# Designing a minibinder for a response regulator

The target is a response regulator from Alphaproteobacteria, possibly a single domain of it.

Target sequence: MDLIGKRVLVVEDEAILAMSVEDMIHELGCVVVGPALSAADGEQLARTQALDAAVLDINMGESSSFAIATALHERAIPFGFATGYGRTGVPAEFASVPVLAKPYTGEALGEMLRRLFAVGRA

Starting minibinder, 86 residues: NSEEALERFEEMMEYLLKLYNLQIKEADRRGDADARRKRRRKIVRRFKRYLRLLLDYFSKKLDGEDRKAAREIYEEKLAEVEKDAQ

This is the structural model for those sequences.
């Protein structure tokens, strides 16, 4: 699956960590939307921007990440969660959403994104 | 407060080092020696920048003793990253 030019929303409230994710996404050839450093900014981007996928840090407070996920789901934009706790913090209604265990490599991120783009294309 | 900021700084430094080590391991998995060295050097340059930005950000929130402690932690982590620049 070709990643070049795909638009990916990144939501991560720690600026330095967001930068590291942005660097990984750029290495994959994707375009970063955001990164959003707050839940409010993330939700606004999720509702308004042209997006092919999103990566959501679940550690931004579960309810805030949930609102962003709901917005993306309503727009049929595929997304994955990033978490330090495996699936433990993932709400049941998002049980089918892929999860990246933090810390993750660019290779693992790319693998998830390719699966997300394949679902969206189908 | 300064003590809480120092604890957060340590947590983030620890996380960055875990991420760094994971990316170095990934960079070493494929390609010939030159390709691995080039990927490693890129990772080293990026993480040196991340460590410095983190120190600069937290230094504004730390008092004199905690700022000194943060600097020492930064120097320790920086040295660890710089060992891999070879």
């Amino acid at each position: 699956m070709d990643l070049i030019g795909k638009r990916v929303l990144v939501v991560e409230d720690e600026a330095i960590l967001a930068m590291s994710v942005e660097d990984m996404i750029h290495e994959l050839g994707c375009v970063v939307v955001g990164p959003a450093l707050s839940a409010a900014d993330g939700e606004q981007l999720a509702r308004t921007q042209a997006l092919d996928a999103a990566v959501l840090d679940i550690n931004m407070g579960e309810s805030s990440s949930f609102a962003i996920a709901t917005a993306l789901h309503e727009r049929a934009i595929p997304f994955g969660f990033a978490t330090g706790y495996g699936r433990t913090g993932v709400p049941a209604e998002f049980a089918s959403v892929p999860v990246l265990a933090k810390p993750y490599t660019g290779e693992a991120l790319g693998e998830m994104l390719r699966r997300l783009f394949a679902v969206g294309r189908a | 407060n300064s003590e809480e900021a120092l604890e957060r700084f340590e947590e983030m430094m620890e996380y960055l080092l875990k991420l760094y080590n994971l990316q170095i391991k990934e960079a070493d998995r494929r390609g010939d020696a030159d390709a691995r060295r080039k990927r490693r050097r890129k990772i080293v340059r990026r993480f040196k920048r991340y460590l410095r930005l983190l120190l600069d950000y937290f230094s504004k929130k730390l008092d004199g003793e905690d700022r000194k402690a943060a600097r020492e932690i930064y120097e320790e982590k920086l040295a660890e990253v710089e060992k891999d620049a070879q």

The target site has a hydrophobic middle (I16, L17, M19, M24), flanked by acidic residues (E14, D23, E27) and a loop, K102 to T105, that leads into G106 and E107. The binder's first helix runs from target E14 past this loop, while its second covers I16, M19, D23 and E27.

All structures and binding effects here are computed, and confirming them would take experiments. Each variant is made from and compared with the parent, the best design so far.

## 1. D28N

D28N leaves predicted affinity about the same, so the parent stays. Neither aspartate nor asparagine at this first-helix position keeps contact with the target.

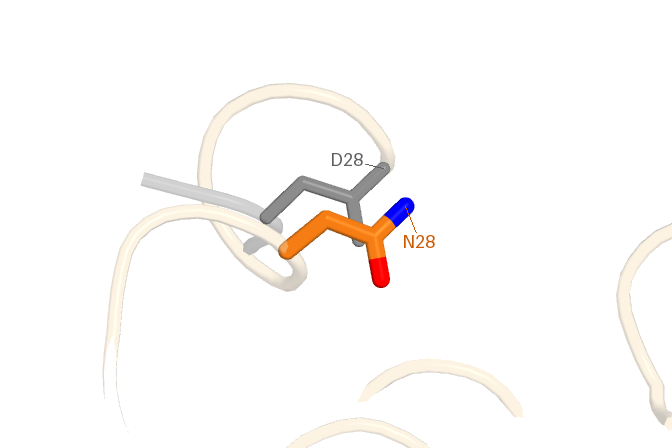
D28N, with the old side chain gray and the new one orange; target residues, otherwise blue, are too distant to be drawn. These views use one predicted model apiece and draw its polar contacts as dashes; the description keeps to bonds found in a majority of the models.

## 2. Y57L+F58Y

Y57L+F58Y is predicted to strengthen binding and becomes the parent. Position 57 stays off the interface, while the new Y58 just reaches target E14. Its hydroxyl may suit that carboxylate, but the contact is marginal and neither mutation is tested alone.

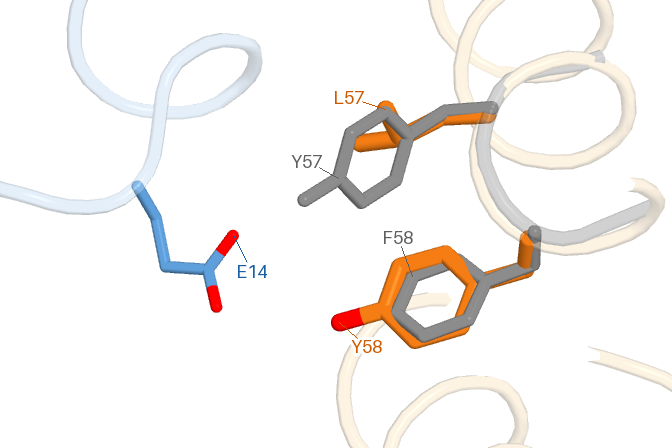
Y57L+F58Y, shown with target E14.

## 3. L16F+L53V

With L16F+L53V, the modelled interaction gets weaker, and the pair is dropped. Binder F16 extends beyond target I16 to L17 and S20, but the shorter V53 loses target M19, and binder L54 loses I16. The added bulk on one helix apparently fails to replace the packing lost on the other.

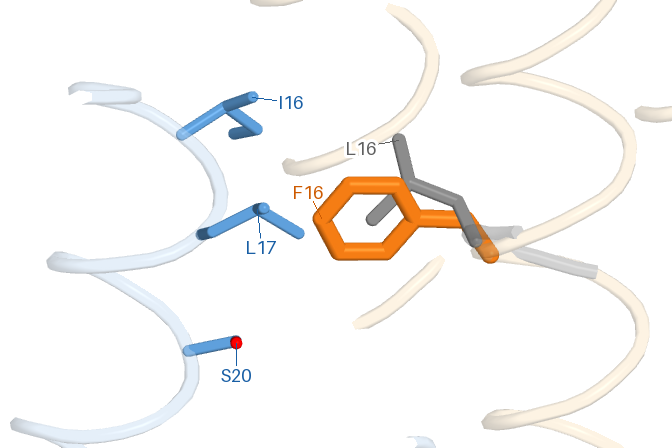
L16F beside target I16, L17 and S20.

## 4. R8H+Y50N

R8H+Y50N is expected to hurt and is not kept. At position 8, a salt bridge to target E14 becomes a hydrogen bond. Binder N50 keeps target I16 and hydrogen-bonds to S20, but gives up tyrosine's contact with M19 and its hydrogen bond to D23. Either mutation could be responsible.

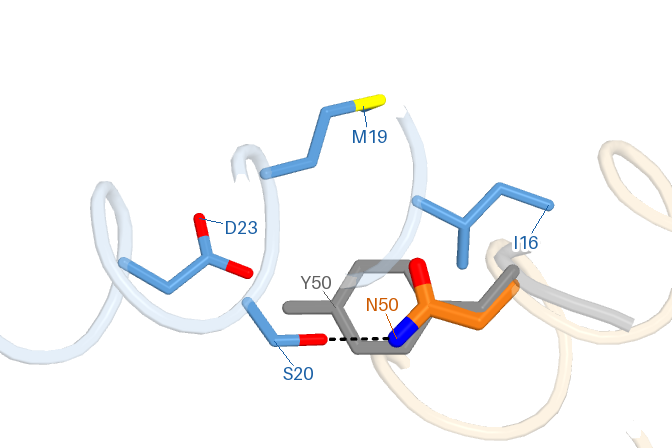
Y50N with target I16, M19, S20 and D23.

## 5. R8D+L22I

R8D+L22I is predicted to be harmless, but does not replace the parent. Binder D8 loses the salt bridge to target E14, while I22 adds target Y104 and T105 to leucine's contact with P103. The bridge may be dispensable, or the effects may cancel.

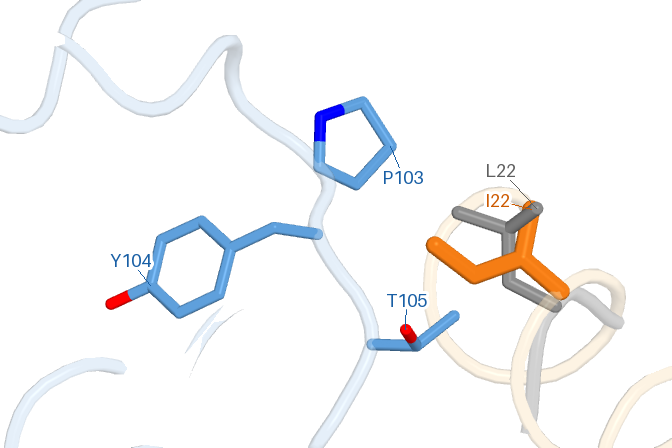
L22I next to target P103, Y104 and T105.

## 6. Y15Q+E26S

Predicted affinity is far lower for Y15Q+E26S, so the parent stands. Binder Y15 rests against target L17, K102 and P103, whereas glutamine only grazes L17. Binder S26 loses the hydrogen bonds to target T105 and the E107 backbone, and binder R29 loses its bridge to E107. Both smaller side chains seem to leave the loop region poorly covered.

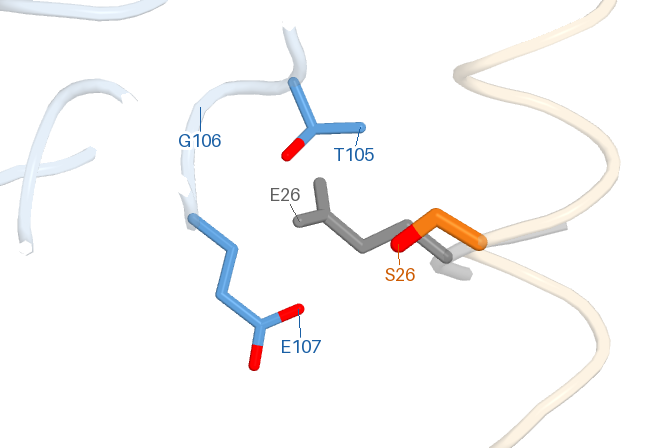
E26S with target T105, G106 and E107.

## 7. E26V

E26V makes little difference to predicted binding and is not adopted. Valine still touches target T105, giving up glutamate's hydrogen bonds but also removing a negative charge near target E107. Loss and relief plausibly balance.

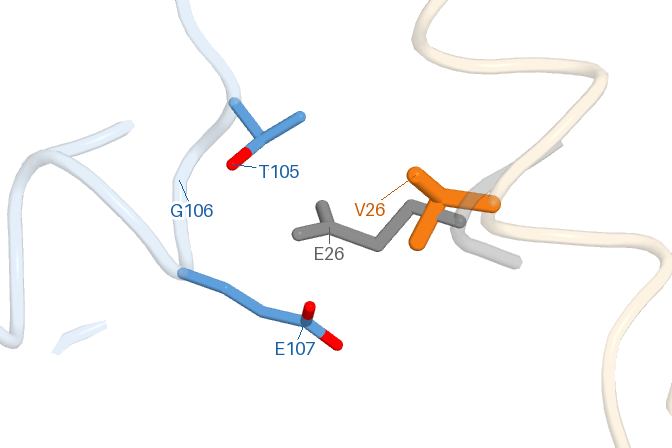
E26V alongside target T105, G106 and E107.

## 8. Q23E

Q23E is expected to help and is carried forward. Glutamine only brushes target M24, whereas glutamate lies against T105 and hydrogen-bonds to the G106 backbone. Binder L19 also gains target M24. A carboxylate suits the exposed backbone NH groups at the start of a helix, which may outweigh the loss of binder E26's hydrogen bonds and R29's salt bridge.

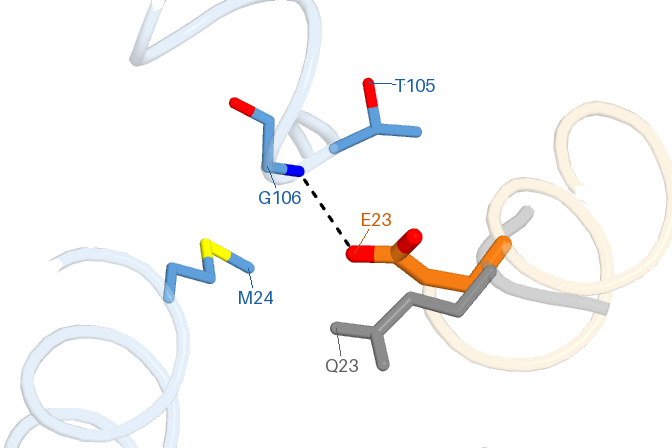
Q23E with target M24, T105 and G106.

## 9. Y50V

Y50V is predicted to weaken binding greatly and is discarded. The variant cannot be placed reliably on the target. Valine presumably lacks the reach to cover target I16, M19 and S20, and it has no hydroxyl to offer D23.

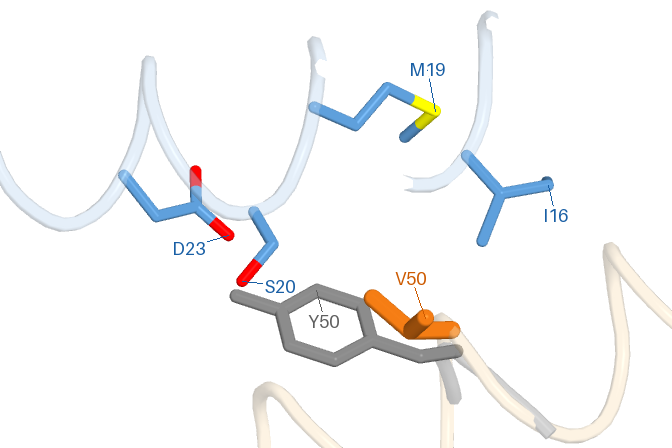
Y50V, shown with target I16, M19, S20 and D23.

## 10. R49K

With R49K, the modelled interaction is about as strong, and the parent is retained. Lysine forms the same salt bridge to target D23 as arginine, so either positive side chain seems to serve.

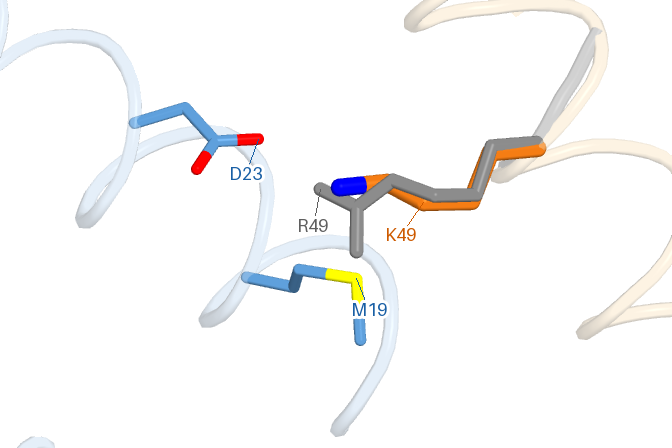
R49K near target M19 and D23.

## 11. L19F

L19F is predicted to be very harmful and is rejected. Leucine spans target M24 and P103, while phenylalanine leaves M24 to lie along K102, P103 and Y104. Binder Y15 loses target P103, and binder R46 loses its bridge to E27, suggesting that the ring disturbs the wider fit.

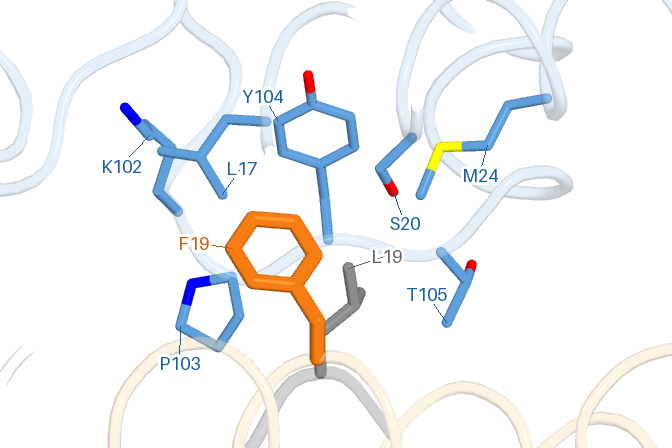
L19F among target residues including M24, K102, P103 and Y104.

## 12. M12Y

The modelled interaction gets much weaker with M12Y, which is also dropped. Tyrosine meets target E14 and L17 just as methionine does, but binder R8 loses its salt bridge to E14. Crowding by the rigid ring is possible, though the contacts alone do not explain so large an effect.

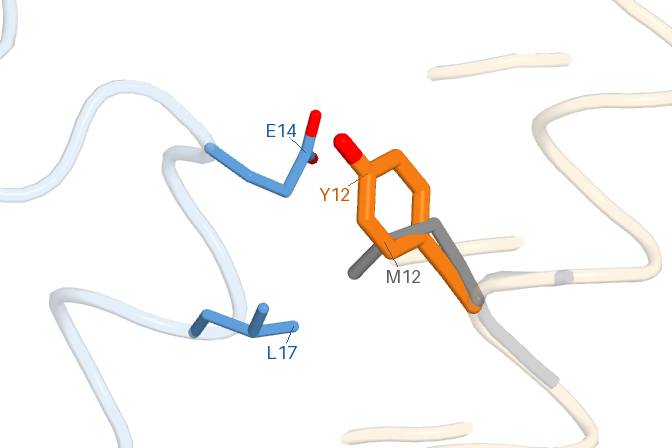
M12Y beside target E14 and L17.

## 13. M12V+E26V

Predicted affinity is higher for M12V+E26V, which becomes the parent. Binder V12 keeps target E14 and L17, while nearby binder L16 gains L17 and Y58 settles against E14. Binder V26 touches target T105 and E107 without charge repulsion, and R29 regains its bridge to E107.

E26V was neutral in variant 7, but E26 then had hydrogen bonds to lose. After Q23E, replacing it may cost less, although M12V could equally account for the gain.

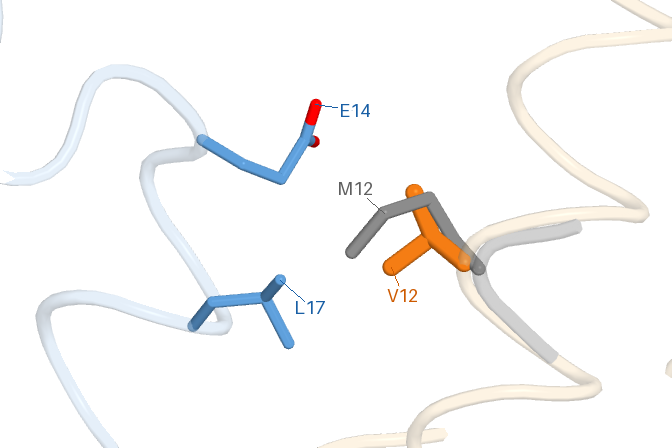
M12V with target E14 and L17.

## 14. R8V+L22F

R8V+L22F is expected to hurt badly, and the parent stays. No dependable bound arrangement emerges. Valine cannot bridge to target E14, and phenylalanine may be too large for leucine's place against P103. Variant 5 tolerated losing that bridge, which casts suspicion on L22F without isolating it.

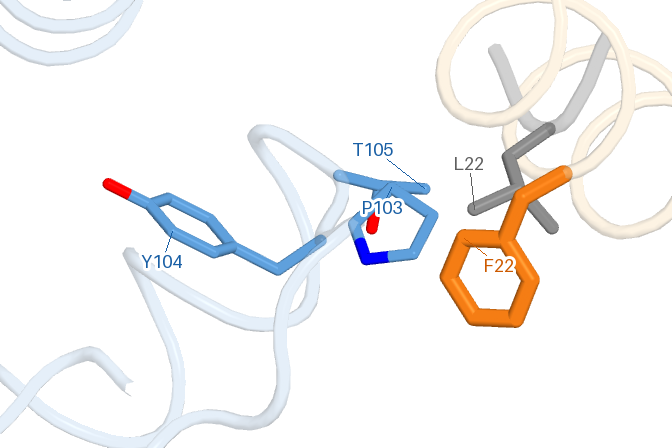
L22F with target P103, Y104 and T105.

## 15. Y15I+E23T

Y15I+E23T is predicted to weaken binding sharply and is set aside. Its placement is uncertain, so new contacts cannot be read. The pair removes both the ring covering target L17, K102 and P103 and the carboxylate bonded to G106, and either loss could matter.

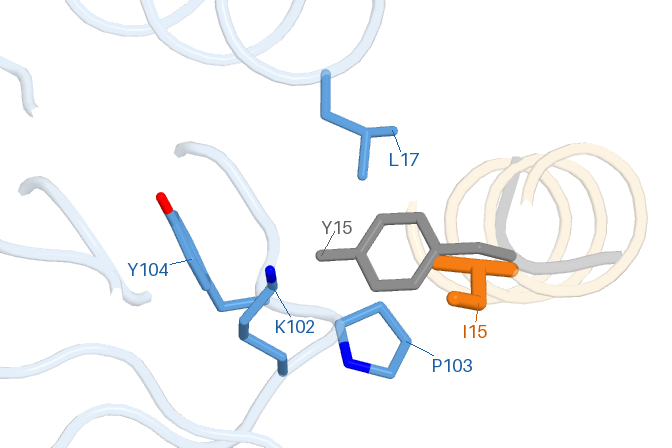
Y15I, with the variant laid onto the parent's pose, near target L17, K102, P103 and Y104.

## 16. Y50V

Y50V, now made in the current parent, again gives far lower predicted affinity and is rejected. Once more the model finds no convincing complex. The first-helix changes apparently cannot compensate for losing tyrosine's packing and its hydrogen bond to target D23.

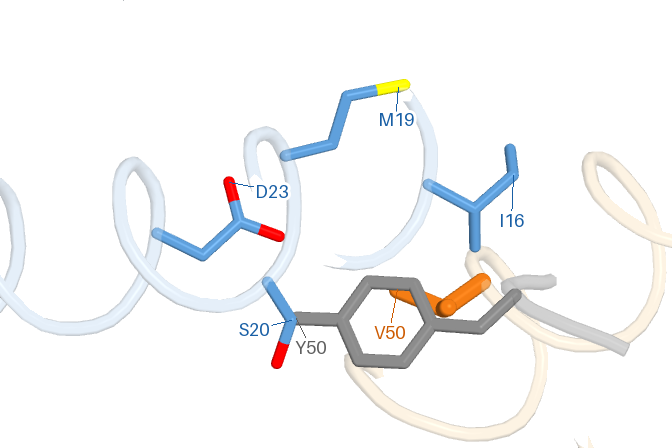
Y50V alongside target I16, M19, S20 and D23.

## 17. R29Q+Y50R

With R29Q+Y50R, the modelled interaction gets much weaker, leaving the parent in place. Binder R50 forms a salt bridge to target D23 and a hydrogen bond to S20, but loses M19. Binder Q29 lets go of target E107, E23 of T105 and G106, and L19 of M24. The new polar contacts seem unable to repay these losses, which cannot be assigned to one mutation.

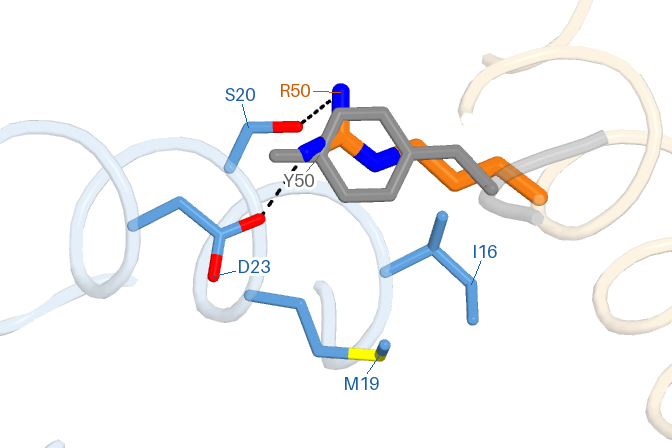
Y50R with target I16, M19, S20 and D23.

## 18. V12I+L54K

V12I+L54K is predicted to be strongly harmful and is not kept. Its bound structure is too uncertain to interpret. Lysine would put a charge where leucine meets hydrophobic target I16, a likelier cause than isoleucine's extra carbon near E14 and L17, though the two are not separated.

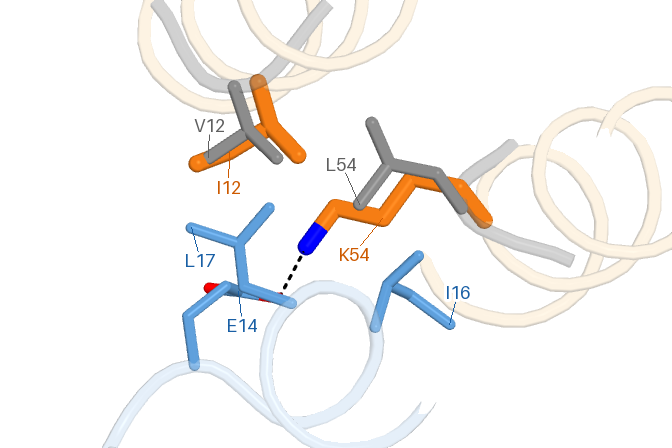
V12I+L54K with target E14, I16 and L17.

## The resulting design

The best design is variant 13, which carries M12V+Q23E+E26V+Y57L+F58Y. Its predicted binding is far stronger than that of the starting design, and its interface is modelled with confidence.

Final sequence: NSEEALERFEEVMEYLLKLYNLEIKVADRRGDADARRKRRRKIVRRFKRYLRLLLDLYSKKLDGEDRKAAREIYEEKLAEVEKDAQ

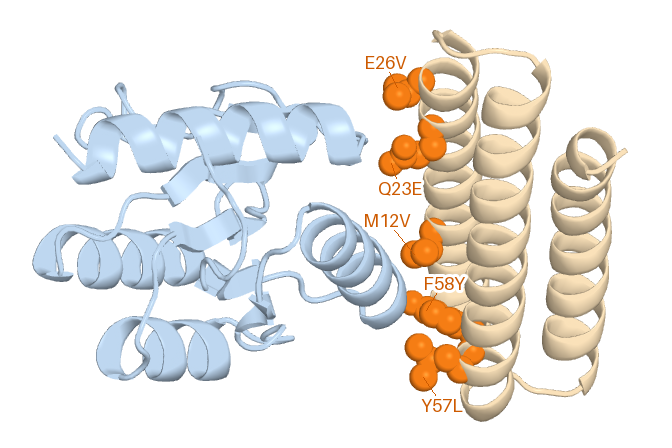
The final complex, with the target pale blue, the binder pale orange and side chains that differ from the start as orange spheres.

## What this target wants from a binder

The predictions favor a closely fitted hydrophobic center. On the binder's second helix, the clearest requirement is Y50, whose ring covers target I16, M19 and S20 while its hydroxyl reaches D23. Binder L53 and L54 complete that patch. On the first helix, the favored arrangement has aromatic Y15 across target L17, K102 and P103, with aliphatic side chains at 12, 19 and 22.

At the edges, the predictions favor glutamate at binder 23 for the target G106 backbone, accompanied by uncharged V26. In the best design, binder R8 and Y58 meet target E14, R29 meets E107, and K42 and R46 meet E27.

The changes to avoid are aromatic bulk at binder 12 or 19 and a small side chain at 50. Paired mutations also argue, less certainly, against a ring at 22, a charge at 54 and replacing Y15.